The target was the crossover junction endodeoxyribonuclease RuvC.

Target sequence: MRILGIDPGYGVLGWSVIDKDQKLIDYGTITTGPAACLDERLLEIHNKLAAIIALYKPEFAALEKLFFTRNIKTGIDVAKTMGAIILTLKLHNIGYSEYTPSQVKQAVTGYGRAGKEQMKLVIKSIFRMTEIPQSDDAADALAIALCHSLRQSHEGRA

Starting binder sequence: GLSKKELKKSLKRTFKKLKKIIKDNEDVDYYENEGKIQDQLNDVMFDVEEAFKKANLTEEAANELADLISWAPVDEYDKIVDKYVDKIMQ

Structure prediction before any mutation:
């Protein structure tokens, strides 16, 4: 099963695509300009995510579950970004699962409070990368996809 | 495991941390501080998960309370905690 991993973010969204047996296909970020209005940002995220979906044809998506971001005055737009992501997945008939940060860390390193450096080293090793991704958002998206792959594709939804 | 009273006290203390995070970041550019702020929020959620685990309650119940708090003004947090814990620990 080809998996699309997504680290939701307002200015930077991390994405990754992995295939079965933890095979790395590609990863990157979607970055929106700080001057763009919310509606233009959501449209840009939708269009770029749709292009990634069209190119790599993932069968399922793994998202990081966000808690409390709407409680932060300037963080509400991150929650709206999640809505645009979910809508885009639905328009392409891609199911998804959400994972808490501790679930991702536990699955990847065996420790629910693993630090960023531990996470990146494990990701580099599992995906046999020559270097750690420079973007934290892309690294997080790889971790999220890996979390789903390690839990197998037979999650409670299926 | 934690009693009903102990769980309520633990959760109220945890959500006091959330209130402080909200206040401390009122005027902070979230775009430039997103990672740091999300780490703080994730620590709050981890503490909620641990409290429910100590009370022998499910992760799903912890998520449900977190969702209720996410939709609520800060002055309602204590009331929501009391009401939710009373509901699930009858």
């Amino acid at each position: 099963m080809r998996i699309l991993g997504i680290d939701p973010g307002y200015g930077v969204l991390g994405w990754s695509v992995i295939d079965k047996d933890q095979k790395l296909i590609d990863y990157g970020t979607i970055t929106t300009g700080p001057a763009a209005c919310l509606d233009e940002r959501l449209l840009e995220i939708h269009n770029k995510l749709a292009a990634i979906i069209a190119l790599y044809k993932p069968e399922f998506a793994a998202l990081e579950k966000l808690f409390f971001t709407r409680n932060i005055k300037t963080g509400i737009d991150v929650a709206k970004t999640m809505g645009a992501i979910i809508l885009t997945l639905k328009l392409h008939n891609i199911g998804y699962s959400e994972y808490t940060p501790s679930q991702v860390k536990q699955a990847v390193t065996g420790y629910g409070r693993a630090g960023k450096e531990q996470m990146k080293l494990v990701i580099k090793s599992i995906f046999r990368m020559t270097e750690i991704p420079q973007s934290d958002d892309a690294a997080d998206a790889l971790a999220i996809a890996l979390c789903h792959s390690l839990r197998q594709s037979h999650e409670g939804r299926a | 495991g934690l009693s009903k009273k102990e769980l309520k006290k633990s959760l109220k203390r945890t959500f006091k941390k959330l209130k402080k995070i909200i206040k401390d970041n009122e005027d902070v550019d979230y775009y430039e501080n997103e990672g740091k702020i999300q780490d703080q929020l994730n620590d709050v959620m981890f503490d909620v998960e641990e409290a429910f685990k100590k009370a022998n309650l499910t992760e799903e119940a912890a998520n449900e309370l977190a969702d209720l708090i996410s939709w609520a003004p800060v002055d309602e947090y204590d009331k929501i905690v009391d009401k939710y814990v009373d509901k699930i620990m009858q």

All complexes were modeled, and all binding outcomes were predicted from them rather than measured.

The first variant introduced p.Ile22Val and p.Met45Gln into the starting binder, the initial parent, and was predicted to be harmless. The shorter Val22 kept target Asn71 but lost Ile72, while Gln45 kept target Phe67 but lost Phe68. Neither lost contact seemed essential, but without an improvement the parent was retained.

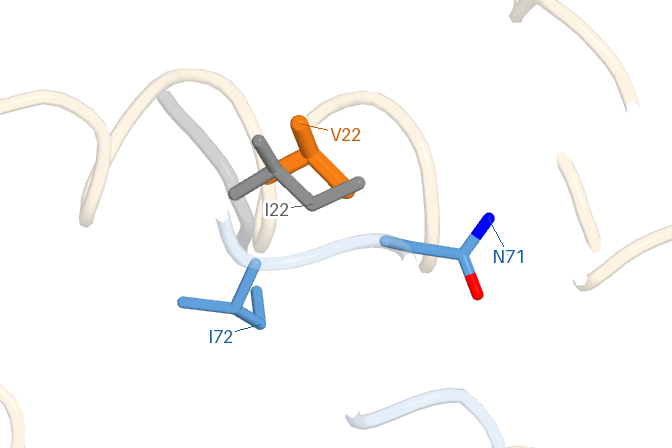
Binder mutation p.Ile22Val near target Asn71 and Ile72, with the old side chain gray, the new one orange and target residues blue. These views use one predicted model apiece and draw its polar contacts as dashes; the discussion ignores those that don't recur across predictions.

Pairing p.Met45Gln with p.Trp71Phe left the prediction about level. Gln45 again gave up target Phe68, and Phe71 lay against target Arg70 as tryptophan had, suggesting that a smaller ring sufficed there.

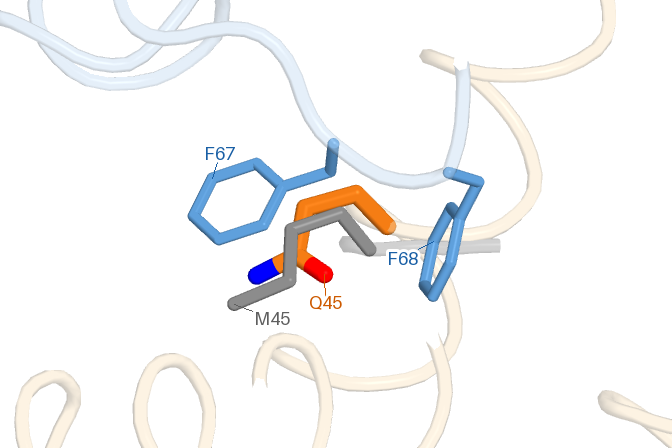
Binder mutation p.Met45Gln beside target Phe67 and Phe68.

The variant with p.Tyr31Asn and p.Gln38Val came out neither ahead nor behind in the prediction. In a binder loop, Tyr31 had covered target Tyr10 and Gly11; asparagine reached only the former. Val38, like the glutamine before it, merely grazed target Leu66, so little packing was apparently at stake.

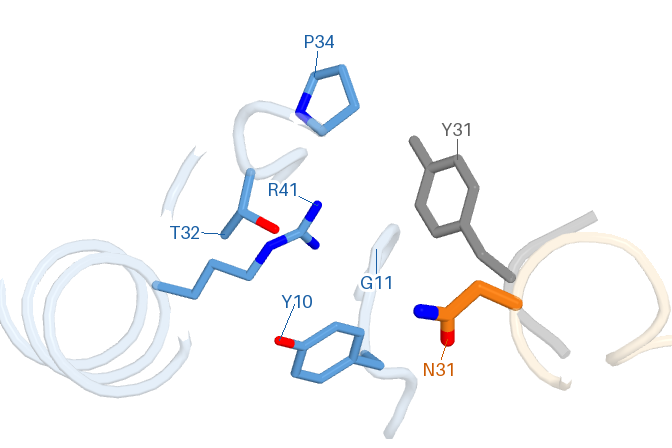
Binder mutation p.Tyr31Asn with nearby target residues, including Tyr10 and Gly11.

Together, p.Ile21Val and p.Asp43Val were predicted to be harmless. Both positions stayed peripheral, brushing target Ile72 and Arg113, respectively. Binder Asp47 lost its salt bridge to target Arg113, while binder Glu59 gained one to target Arg151, perhaps in compensation.

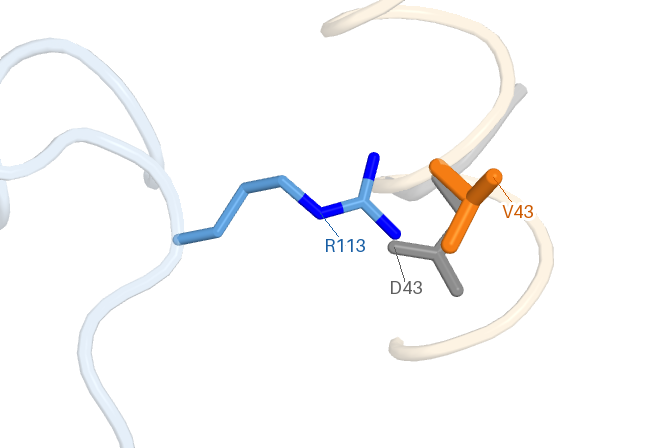
Binder mutation p.Asp43Val near target Arg113.

Combining p.Tyr31Ala with p.Glu34Arg made little predicted difference. Ala31 lost the ring's contacts with target Tyr10 and Gly11. Glu34 had hydrogen-bonded to the backbone of target Tyr10; Arg34 instead formed salt bridges with target Asp7 and Asp137 and bonded to the target backbone at Pro8 and Val12. Matching this acidic patch may have offset the lost packing.

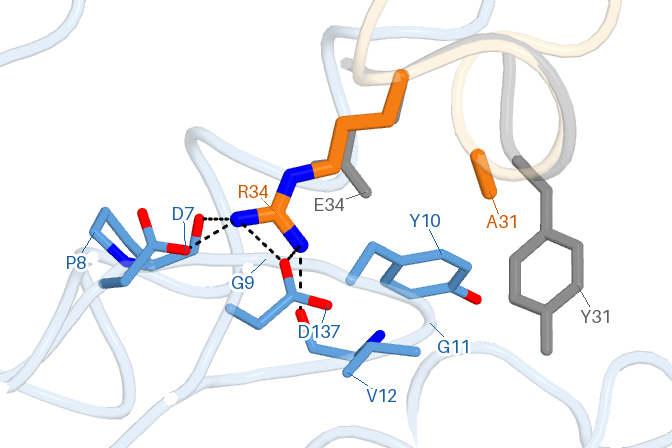
Binder mutations p.Glu34Arg and p.Tyr31Ala among target Asp7, Tyr10, Gly11 and Asp137.

The mutations p.Glu26Asp and p.Ala72Pro were neutral in the prediction. Either acid at position 26 scarcely reached target Lys73. Pro72 gained a backbone hydrogen bond to target Asn71, but binder Phe15 and Leu18 lost target Phe68, so gains and losses may have canceled.

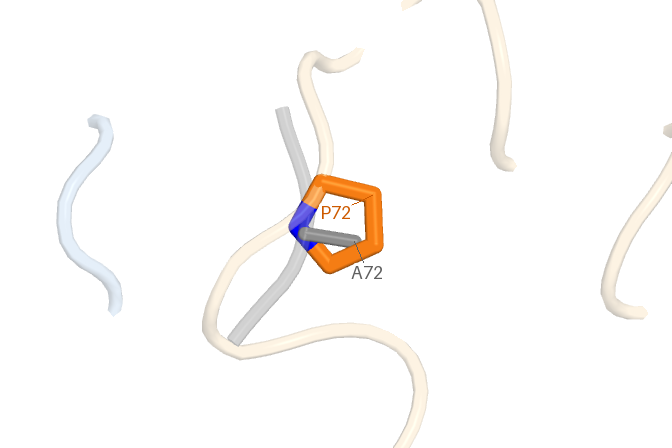
Binder mutation p.Ala72Pro, with no target residue close enough to be drawn.

With p.Phe46Leu and p.Glu49Tyr, predicted stability was essentially unchanged. Leu46 preserved packing against target Ser102 and Arg113, which apparently required no aromatic ring. Tyr49 exchanged glutamate's hydrogen bond to target Ser102 for contact with target Thr100.

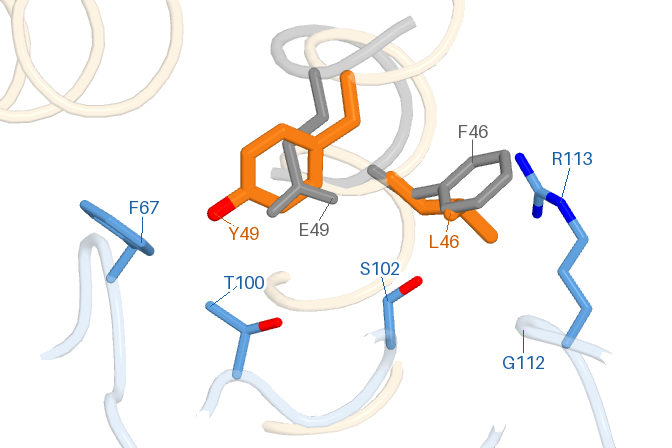
Binder mutations p.Phe46Leu and p.Glu49Tyr near target Thr100, Ser102 and Arg113.

Next, p.Tyr30Phe and p.Asn42Glu were predicted to be harmless. Lacking the hydroxyl, Phe30 lost target Ile72 but still rested on Thr74, Gly75 and Val78. Glu42 kept the contact with target Pro101 while approaching target Glu64, a potential repulsion that brought no evident net cost.

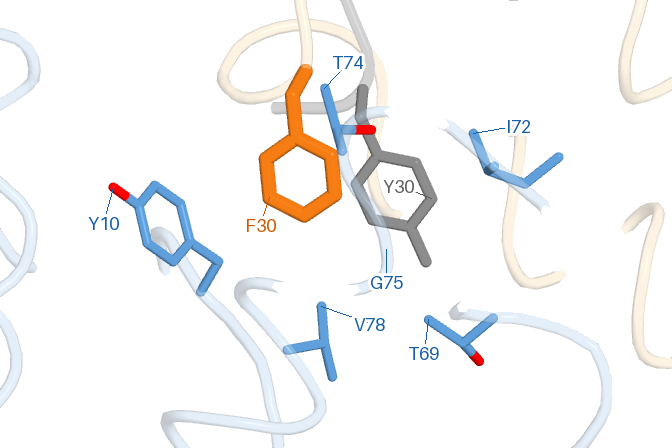
Binder mutation p.Tyr30Phe among target Ile72, Thr74, Gly75 and Val78.

A variant carrying p.Leu2Tyr and p.Trp71Phe roughly tied with the parent in the prediction. Neither residue at position 2 made lasting contact with RuvC, and Phe71 again took over tryptophan's place against target Arg70.

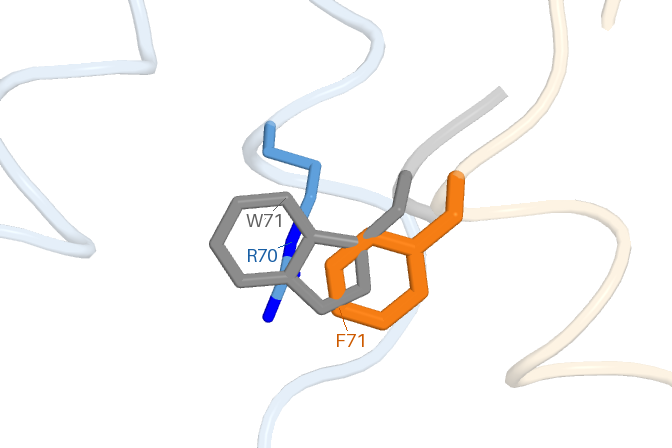
Binder mutation p.Trp71Phe beside target Arg70.

Introducing p.Phe15Leu and p.Ile37Val was predicted neither to stabilize nor to destabilize the complex. Leu15 lost the contact with target Phe68, which thus appeared dispensable, and position 37 remained only marginally in touch with target Ile72. The starting binder was still the parent.

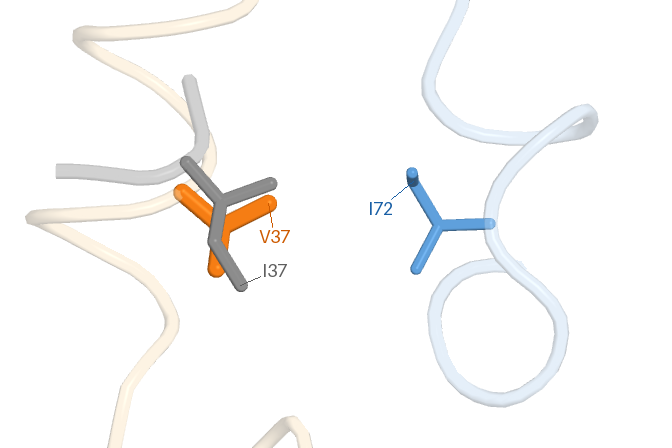
Binder mutation p.Ile37Val near target Ile72.

The combination of p.Met45Gln and p.Ala66Ile was predicted to stabilize the complex greatly, and it became the parent. Both original residues had touched target Phe67 and Phe68. Their replacements kept Phe67 but not Phe68, and Gln45 added target Thr100. Binder Leu18 also switched from target Phe68 to Phe67, while binder Gln38 gained packing against target Leu66 and a hydrogen bond to the Phe67 backbone. The bulkier isoleucine plausibly completed a hydrophobic seat for that ring. Earlier variants containing Gln45 had been neutral, which pointed toward Ile66 or the combination, but isoleucine was never tested alone.

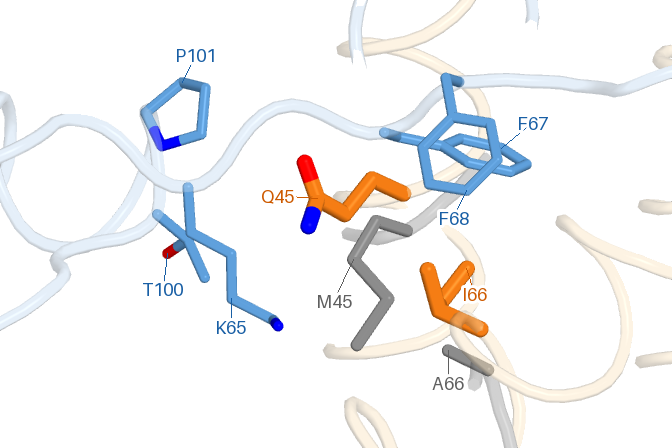
Binder mutations p.Met45Gln and p.Ala66Ile around target Phe67, Phe68 and Thr100.

On this parent, p.Ile22Lys with p.Leu41Met was predicted to be very harmful and was discarded. Ile22 had rested against target Asn71 and Ile72, and Leu41 against target Phe67. The variant could not be placed reliably on RuvC, leaving its contacts unknown. A charge at a packing site, a more flexible neighbor for the target ring, or both may have been responsible.

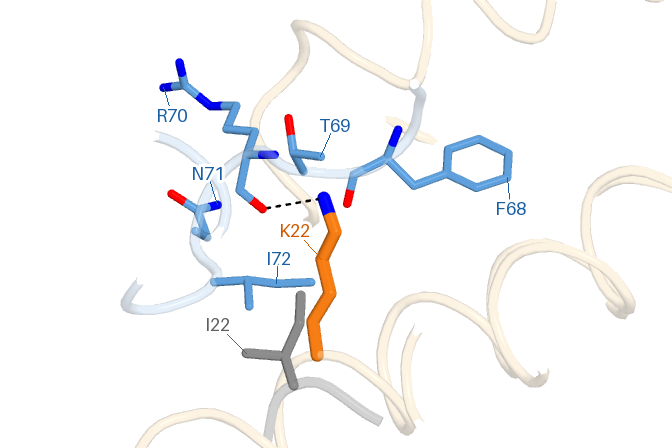
Binder mutation p.Ile22Lys with the target segment from Phe68 to Ile72.

The pair p.Glu49Leu and p.Ala72Phe came out far behind in the prediction and was dropped. Leucine could not replace the hydrogen bonds from Glu49 to target Thr100 and Ser102, whereas position 72 kept its backbone bond to target Asn71. Binder Gln38 and Ser70 also lost their bonds to the target backbone, and binder Gln45 left target Phe67. Erosion of this polar network was a plausible cause, though neither mutation was isolated, and Tyr49 had been tolerated in the earlier parent.

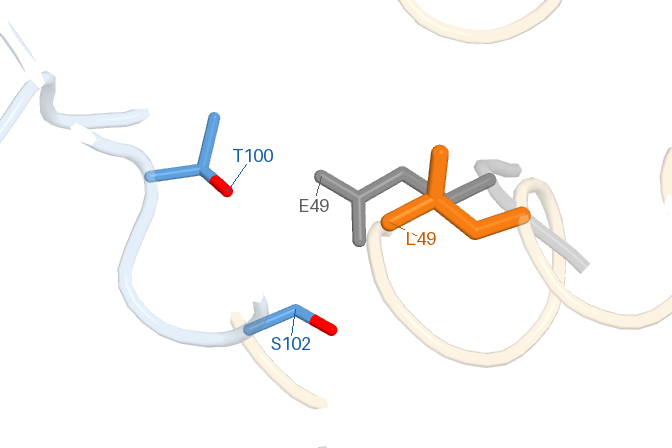
Binder mutation p.Glu49Leu near target Thr100 and Ser102.

The reversion p.Ile66Ala, accompanied by p.Pro73Ser, was predicted to destabilize the complex severely, so the parent stood. Ala66 again touched both target Phe67 and Phe68, while binder Leu18, Gln38 and Leu41 lost their hold on Phe67. This reversal, with binder Gln45 still present, supported a role for bulk at position 66. However, Ser73 also lost proline's light contacts with target Arg70 and Asn71 and may have loosened the binder loop.

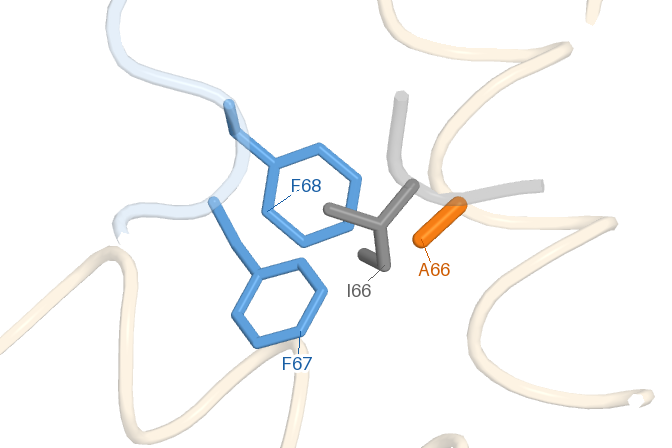
Binder mutation p.Ile66Ala beside target Phe67 and Phe68.

With p.Leu18Arg and p.Gln45Asn, the binder fell far behind in the prediction, and neither mutation was kept. Leu18 and Gln45 had both bordered target Phe67, with Gln45 also reaching target Thr100. No dependable arrangement emerged for the variant. Arginine may have brought charge into the hydrophobic seat, or asparagine may have been too short to line it.

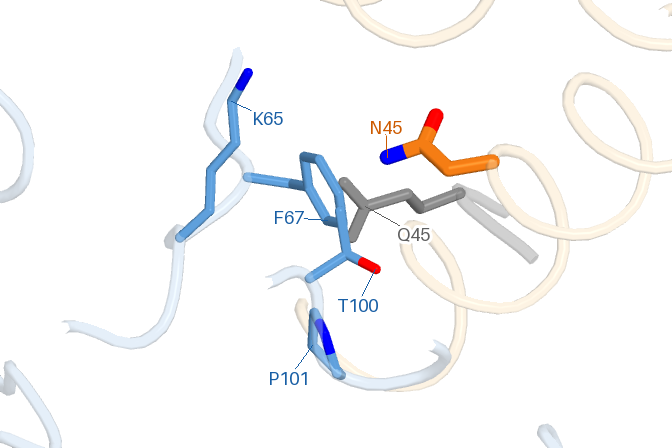
Binder mutation p.Gln45Asn near target Lys65, Phe67, Thr100 and Pro101.

The mutations p.Glu26Lys and p.Asp29Gln were predicted to be helpful, and both were kept. Neither acidic loop residue had engaged RuvC consistently. Gln29 now lay against target Lys73 and Thr74, while Lys26 only skimmed Lys73. Glutamine's longer reach offered the simplest explanation, although the two effects were not separated.

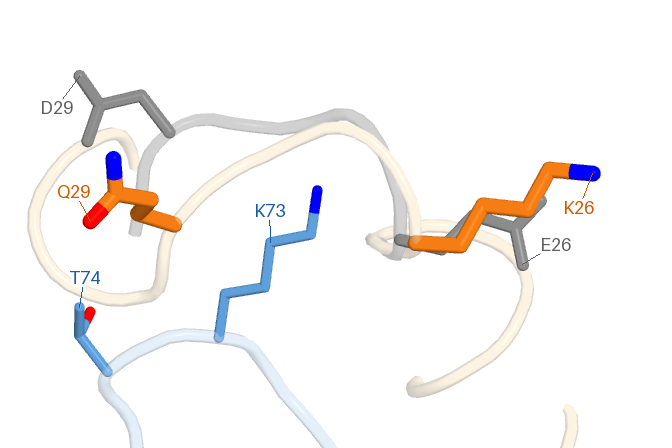
Binder mutations p.Asp29Gln and p.Glu26Lys near target Lys73 and Thr74, with the old binder superimposed on the new pose.

This variant was the best overall, far ahead of the starting binder in the prediction. It carried p.Glu26Lys, p.Asp29Gln, p.Met45Gln and p.Ala66Ile.

Final binder sequence: GLSKKELKKSLKRTFKKLKKIIKDNKDVQYYENEGKIQDQLNDVQFDVEEAFKKANLTEEAANELIDLISWAPVDEYDKIVDKYVDKIMQ

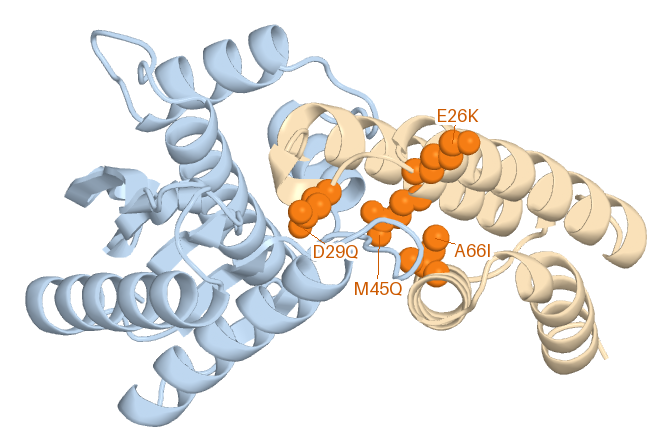
The final complex, with the target pale blue, the binder pale orange and side chains that differ from the start as orange spheres.

The predictions favored a binder that enclosed target Phe67 with hydrophobic side chains, namely Leu18, Leu41, Val44, Ile66 and Ile69, with Gln45 alongside. Around this center they favored hydrogen bonds from binder Gln38 and Ser70 to the target backbone at Phe67 and Phe68, and from binder Glu49 to target Thr100 and Ser102. Nonpolar Ile22, polar Gln29 and an aromatic residue at binder position 30 extended the packing along the target loop from Asn71 to Thr74. Smaller hydrophobic residues were tolerated at binder positions 22, 46 and 71, at least in the starting parent. The changes to avoid, each inferred from paired mutations, were positive charge at binder position 18 or 22, methionine at 41, a shorter side chain at 45 or 66, and leucine at 49, with binder Phe72 and Ser73 also suspect.